# A helical minibinder on a cupin surface

The starting design is a 69-residue minibinder that lays two helices across the strands and loops of its target, a cupin type-2 domain-containing protein.

Target sequence: MNHESANFQFEKEIGWQDLGGGVQRQIMGYNGDLMMVKVKFEAGAVGAPHTHPHTQVTYVASGVFKFTTDGETKVIRTGDGVYMKPGVLHGCECVEAGVLIDTFNPVREDFL

Starting binder: KLRSPKEKFEVTAEFFLDAGPRAIKNNRRRIKDKKKQGKDPSPNFLDFLEGLEKRYKDYKEAYEKYLKQ

Folding the sequences together gives this model.
Amino acid sequence: MNHESANFQFEKEIGWQDLGGGVQRQIMGYNGDLMMVKVKFEAGAVGAPHTHPHTQVTYVASGVFKFTTDGETKVIRTGDGVYMKPGVLHGCECVEAGVLIDTFNPVREDFL
Amino acid sequence: KLRSPKEKFEVTAEFFLDAGPRAIKNNRRRIKDKKKQGKDPSPNFLDFLEGLEKRYKDYKEAYEKYLKQ
Repeated sequence: MNHESANFQFEKEIGWQDLGGGVQRQIMGYNGDLMMVKVKFEAGAVGAPHTHPHTQVTYVASGVFKFTTDGETKVIRTGDGVYMKPGVLHGCECVEAGVLIDTFNPVREDFL
Repeated sequence: KLRSPKEKFEVTAEFFLDAGPRAIKNNRRRIKDKKKQGKDPSPNFLDFLEGLEKRYKDYKEAYEKYLKQ
């Protein structure tokens, strides 16, 4: 039954999914309405522009990223956030190695 | 401030046409570095790089056609 995670997610017990190109992902909790993931980037790694129907907010836990969304490109760094409405075209380049915390409504079933 | 679909596409294309070549170059360097260590790149890595190169090519072609209209 893959519609709900356990209550606690411990980083040391969860493996990293290798997405290729210097990008790794770790699922940090979910149900049908919400999912949070950690995405770790090496410097120079790129998330190519794409869309999805999910609402997304992203928090920069560490590092520096050049982030493009909805026709705006900004540099964001540790402590900053960004909002993606459903269907918006967005992408990023990691300038200094770091971690993004992505939260989605509804769940990204494609990550499961 | 509201942006037209044309303006949004241009900003996104500028981003990817700038960042994409660096990403492709960096990933090709990762292959070279692995081969120096006597290792082959994983199938997941090769699929990622092929997809990145295709998306870059597609964006470049779309942007060039867009500029001609």

Helix 1 supplies most of the contacts, with binder Phe15 and Phe16 in the middle and salt bridges to either side. Helix 2 rests against target Gly20, Gly21, Ala48 and Pro49. All structures and effects described here are computed predictions, plausible but untested by experiment. Each variant carries substitutions in the binder and is built from, and compared with, the best design so far, called the incumbent.

## The central patch

Phe15→Tyr alters a ring that lies against target Pro49, Lys66, Thr68, Gly91, Cys92 and Glu93. One would expect this variant to bind more weakly than the starting design. It cannot be placed reliably on the target, so its contacts are unknown. Perhaps so enclosed a site offers the added hydroxyl neither room nor a partner.

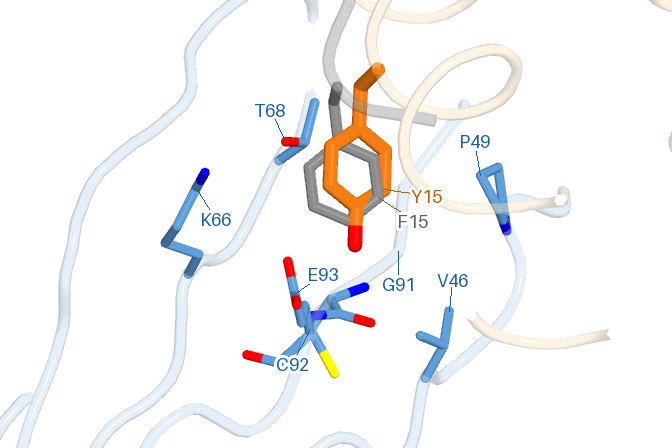
Phe15→Tyr, with the old side chain in gray, the new one in orange, and target residues including Pro49, Lys66, Thr68 and Glu93 in blue. These views use one predicted model apiece and draw its polar contacts as dashes; some don't hold up in repeat predictions, and the text doesn't count them.

## Around the target's Gly20, Gly21 and Val46

Phe48→Tyr + Tyr59→Trp changes two rings on helix 2, the first touching target Gly20 and Gly21, the second Pro49. With both in place, the binder is predicted to outperform the incumbent, and the pair is carried forward. Tyr48 keeps the glycine contacts and hydrogen-bonds to the backbone of target Val46, while the broader Trp59 spans target Pro49 and Leu89. This variant alone cannot divide the credit.

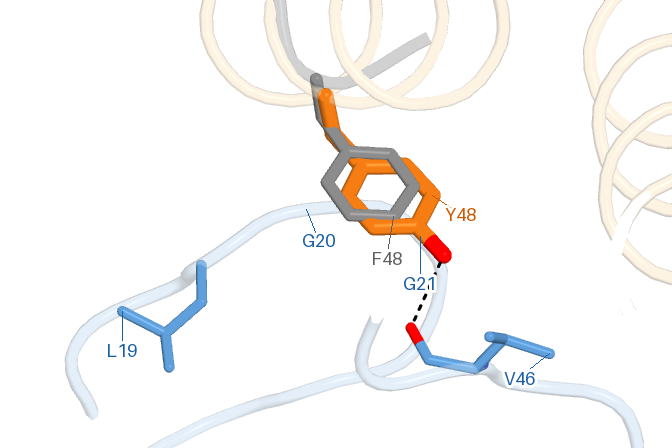
Phe48→Tyr beside target Leu19, Gly20, Gly21 and Val46.

Phe45→Ala removes a helix 2 ring that only grazes target Gly20 and Gly21. The substitution likely favors complex formation and is retained. Ala45 merely brushes Gly20, so the contacts do not explain the gain, though alanine's preference for helices may contribute.

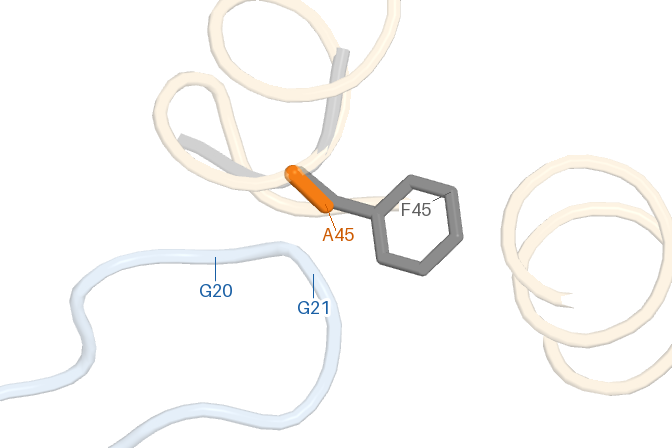
Phe45→Ala near target Gly20 and Gly21.

Ala23→Leu enlarges a helix 1 side chain that sits against target Val46. In this variant, predicted recognition of the target is far poorer than in the incumbent. No dependable bound arrangement emerges. A reasonable inference is that the helix passes too close to the target here to admit much more than a methyl group.

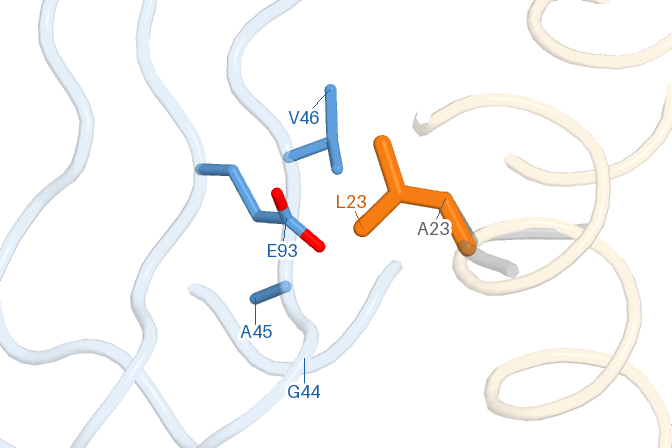
Ala23→Leu laid onto the earlier design's pose, with target Gly44, Ala45, Val46 and Glu93.

Leu52→Phe replaces a helix 2 residue that has no consistent contact with the target. The variant is modelled as the stronger binder and becomes the incumbent. Phe52 reaches target Val46 and Ala48, probably covering nonpolar surface that leucine leaves open.

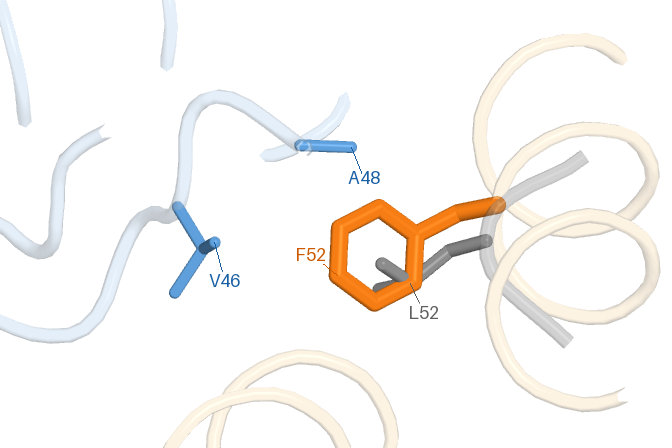
Leu52→Phe with target Val46 and Ala48.

Phe16→Trp + Ala23→Val enlarges two helix 1 residues: Phe16 contacts target Val46, Ala48 and Pro49, and Ala23 shares Val46. The pair is expected to weaken binding greatly. Trp16 retains only Ala48 and Val23 still meets Val46, while binder Phe15 trades target Thr68 for Val46. The extra bulk seems to shift the helix, although either substitution could be responsible.

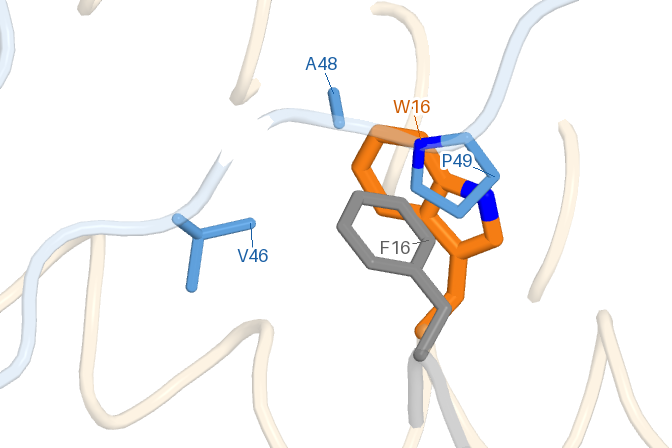
Phe16→Trp with target Val46, Ala48 and Pro49.

## The target's loops at Gly71, Leu89 and Pro49

Val11→Leu + Asn27→Gln lengthens two helix 1 side chains, the first resting on target Gly71 and Glu72, the second on Gly21. One would expect much weaker binding than with the incumbent. Gln27 adds a hydrogen bond to the Gly21 backbone, but Leu11 loses Glu72, and binder Arg3 loses its hold on Gly71. Disruption at this loop may outweigh the new bond, though neither substitution is tested alone.

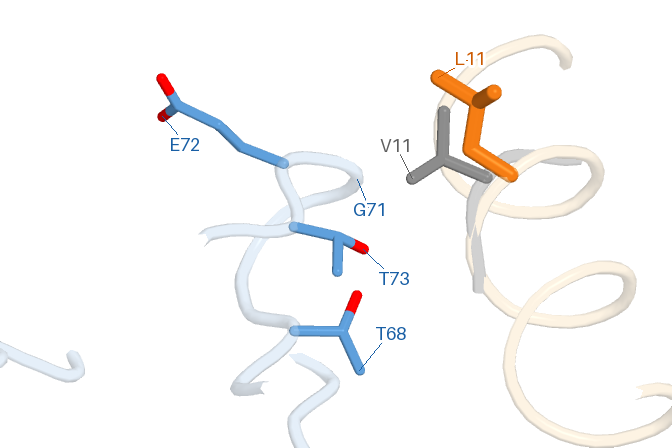
Val11→Leu with target Thr68, Gly71, Glu72 and Thr73.

Thr12→Tyr + Tyr48→Phe replaces a threonine lying against target Pro49 and Leu89 and removes the hydroxyl bonded to the target's Val46 backbone. So altered, the binder is predicted to underperform the incumbent. Tyr12 leaves Pro49 and hydrogen-bonds to the backbone of target Asp70, Gly71 and Leu89, while Phe48 stays on the glycines. Meanwhile binder Phe15 loses target Glu93, and binder Asp18 loses its salt bridge to target Lys66. Accommodating the large ring may cost more along the helix than it gains locally.

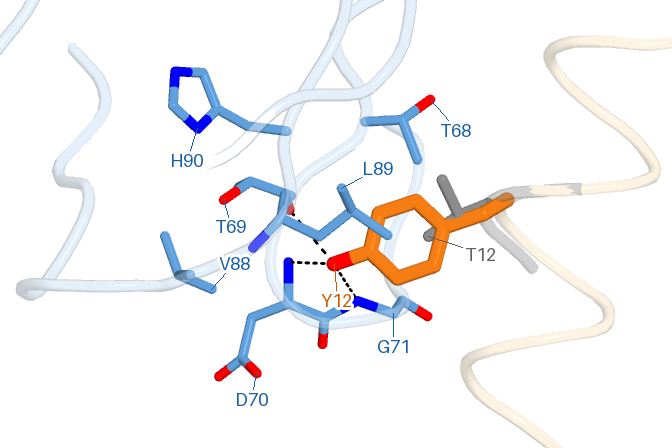
Thr12→Tyr with target Thr68, Asp70, Gly71, Leu89 and their neighbors.

Trp59→Tyr restores the starting residue where tryptophan covers target Pro49 and Leu89. This likely disfavors complex formation. Tyr59 only skims both residues, and binder Phe16 slips off target Val46. The larger indole appears to supply needed reach, which supports a role for Trp59 in the earlier paired gain.

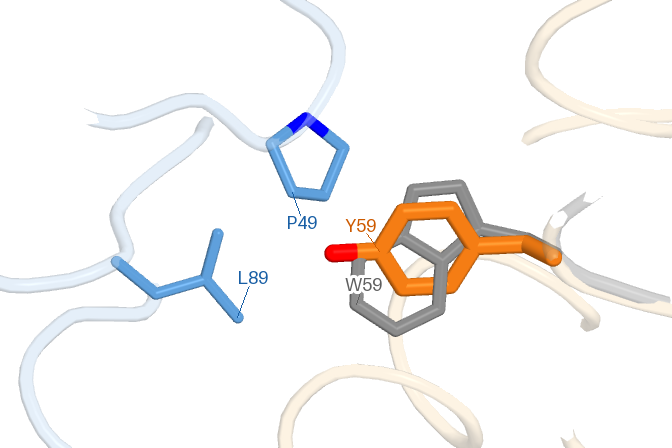
Trp59→Tyr with target Pro49 and Leu89.

Thr12→Ile puts a larger, nonpolar side chain in the threonine's place against target Pro49 and Leu89. Computed recognition of the target is poorer than in the incumbent. Ile12 keeps both contacts and adds target Thr68 and His90, but binder Phe15 loses Pro49 and the salt bridge to target Lys66 is again absent. As with tyrosine, extra contacts here seem to come at the neighbors' expense.

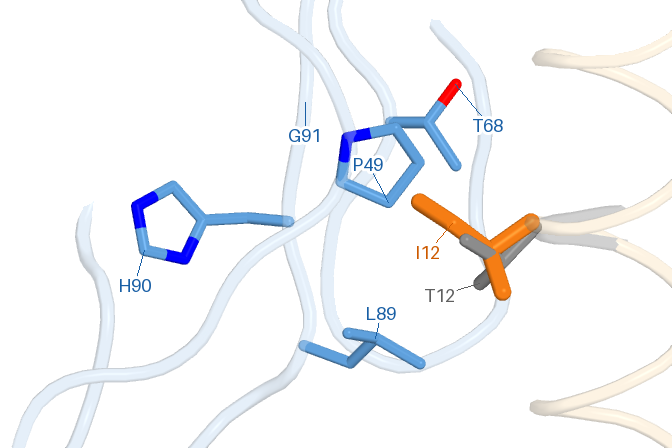
Thr12→Ile with target Pro49, Thr68, Leu89 and His90.

## The face of helix 2

Tyr48→Phe, now alone, alters the ring that covers target Gly20 and Gly21 and bonds to the Val46 backbone. The variant is predicted to be neither appreciably stronger nor weaker, and the incumbent keeps Tyr48. Phe48 preserves the glycine contacts without the hydrogen bond, which may be worth little more than the bond to water it replaces. This points to Trp59 and Tyr12 as the main influences in their respective pairs.

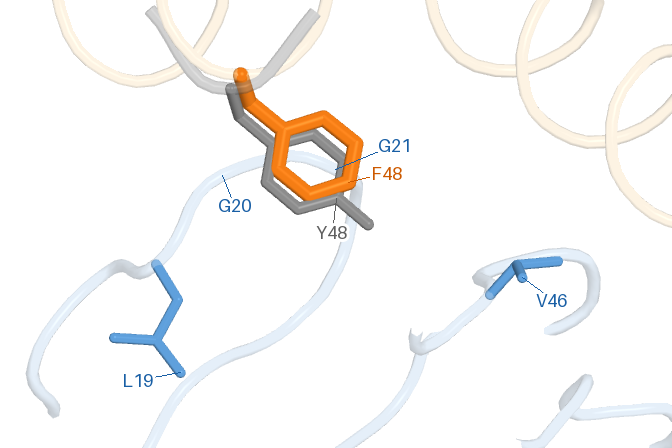
Tyr48→Phe with target Leu19, Gly20, Gly21 and Val46.

Phe52→Ile + Arg55→Lys changes a ring touching target Val46 and Ala48 and an arginine hydrogen-bonded to the target's Pro49 backbone. The pair is expected to improve binding, and both substitutions are kept. Ile52 contacts Val46 alone and Lys55 preserves the backbone bond. Binder Phe16 loses Val46, and binder Arg30 loses its hydrogen bond to target Gly21. These contacts do not account for the gain, but position 52 evidently need not be aromatic.

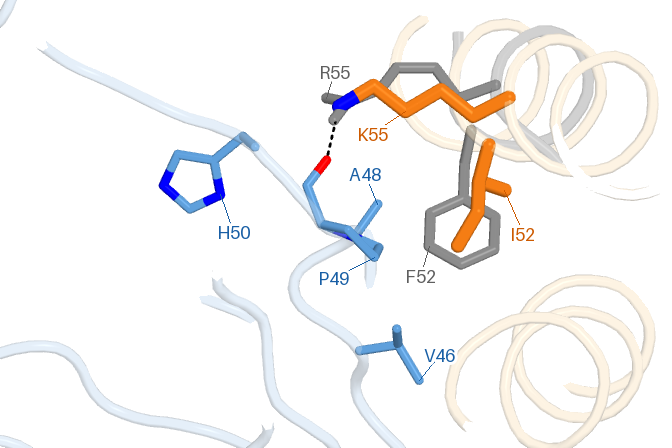
Phe52→Ile + Arg55→Lys with target Val46, Ala48, Pro49 and His50.

## The binder's N-terminal loop and helix 1

Arg3→Phe replaces a loop residue that forms salt bridges with target Asp70 and Glu72 and a hydrogen bond to the Asp70 backbone. With phenylalanine in place, the binder is predicted to fall far short of the incumbent. Phe3 lies against target Gly71 and Glu72, and binder Lys55 loses its bond to target Pro49. Nonpolar contact is apparently a poor exchange for charge pairing on this acidic edge.

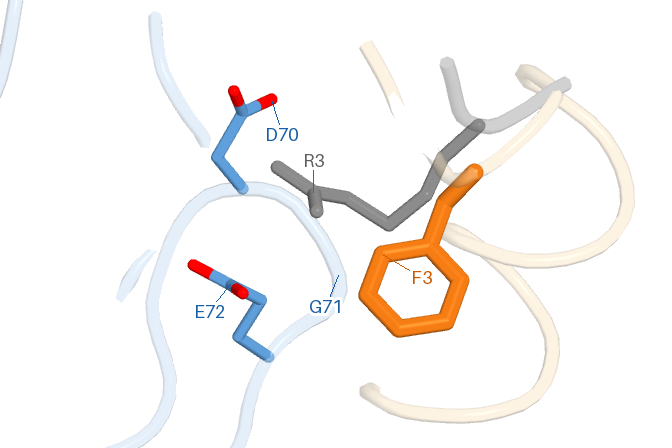
Arg3→Phe with target Asp70, Gly71 and Glu72.

Ala23→Glu introduces a longer, charged side chain where alanine meets target Val46. It likely disfavors complex formation strongly. Glu23 still touches Val46, but binder Phe15 leaves target Pro49 and Gly91 and picks up Thr73, while binder Arg22 comes near the similarly charged target Lys66. As with the other replacements here, crowding may displace the helix, and a carboxylate is also poorly suited to a valine surface.

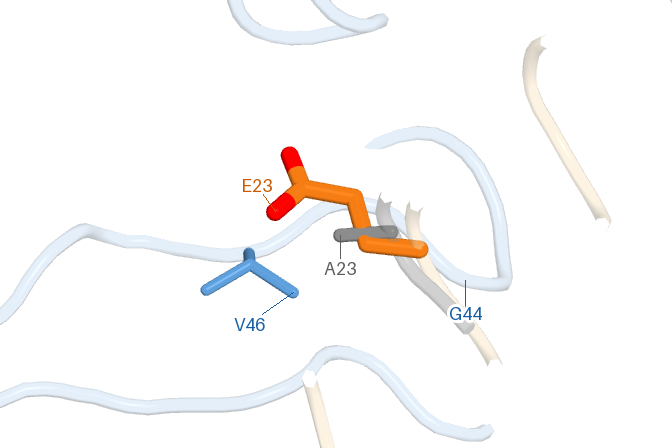
Ala23→Glu with target Gly44 and Val46.

Arg3→Leu puts an aliphatic residue in place of the arginine paired with target Asp70 and Glu72. Modelled recognition is far poorer than in the incumbent. Leu3 touches only Asp70. Binder Lys8 leaves Asp70 and Gly71 for target Leu89, and binder Leu2 settles on target Gly87 and Val88. Together with the phenylalanine variant, this suggests that the arginine's polar contacts anchor this end of the binder.

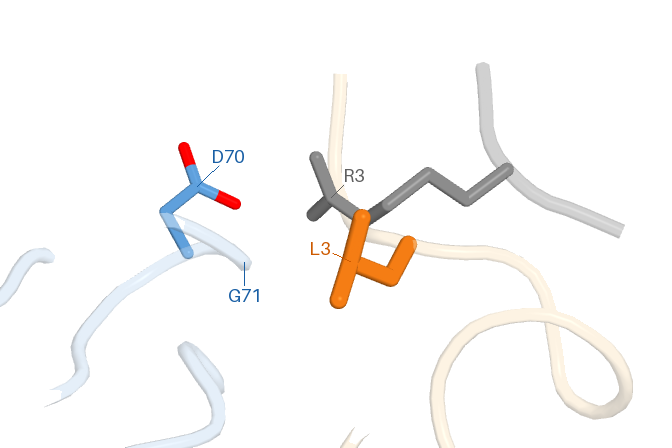
Arg3→Leu with target Asp70 and Gly71, the old binder laid onto the new pose.

Thr12→Val exchanges a hydroxyl for a methyl group in the side chain touching target Pro49 and Leu89. The variant is predicted to be the weaker binder. Val12 touches the same residues, so the contacts offer no explanation. Since even this close match in shape loses ground, threonine's hydroxyl may matter as well as its size.

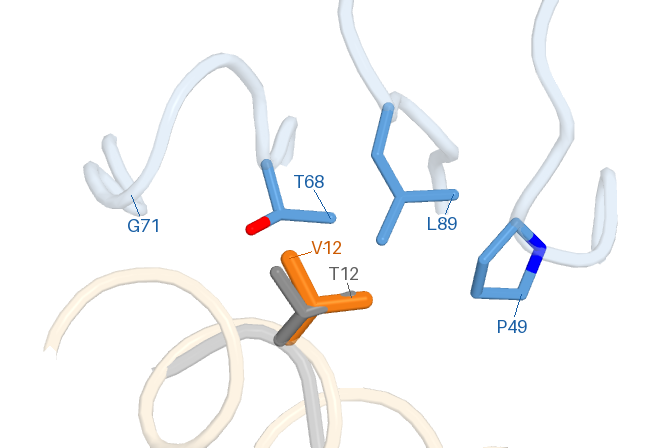
Thr12→Val with target Pro49, Thr68, Gly71 and Leu89.

## The interface as a whole

The best design carries Phe45→Ala + Phe48→Tyr + Leu52→Ile + Arg55→Lys + Tyr59→Trp, all on helix 2. It is predicted to bind far better than the start, and its interface is modelled with confidence.

Final binder: KLRSPKEKFEVTAEFFLDAGPRAIKNNRRRIKDKKKQGKDPSPNALDYLEGIEKKYKDWKEAYEKYLKQ

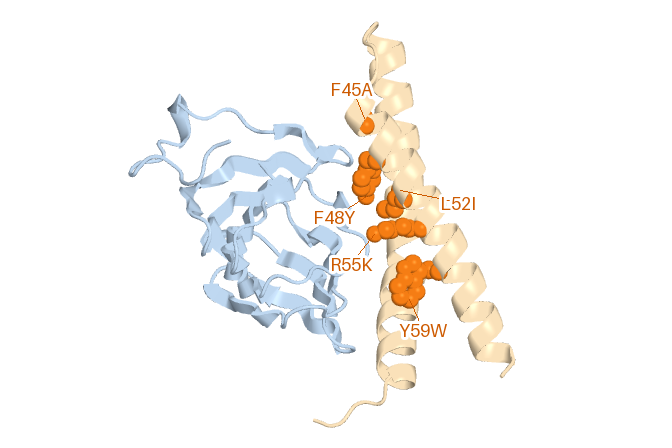
The final complex, with the target in pale blue, the binder in pale orange and the side chains that differ from the start as orange spheres.

The predictions favor a closely fitted helix 1, with phenylalanine at binder position 15, threonine at 12 and alanine at 23. Val11 and Phe16 also seem worth keeping, although that evidence comes from paired substitutions. Arginine is favored at position 3, facing target Asp70 and Glu72. Binder Lys8, Asp18, Arg22 and Arg30 pair with target Asp70, Lys66, Glu93 and Glu42 respectively, but no variant tests them directly.

On helix 2, the predictions favor tryptophan at 59 over target Pro49 and Leu89, either tyrosine or phenylalanine at 48 over the target's glycines, and alanine at 45. They also favor a nonpolar residue at 52 that reaches target Val46, with Ile52 alongside Lys55 the best combination tried. The changes to avoid are extra bulk on the contact face of helix 1, a nonpolar residue at 3 or 12, and new local contacts that unseat Phe15 or break the surrounding salt bridges.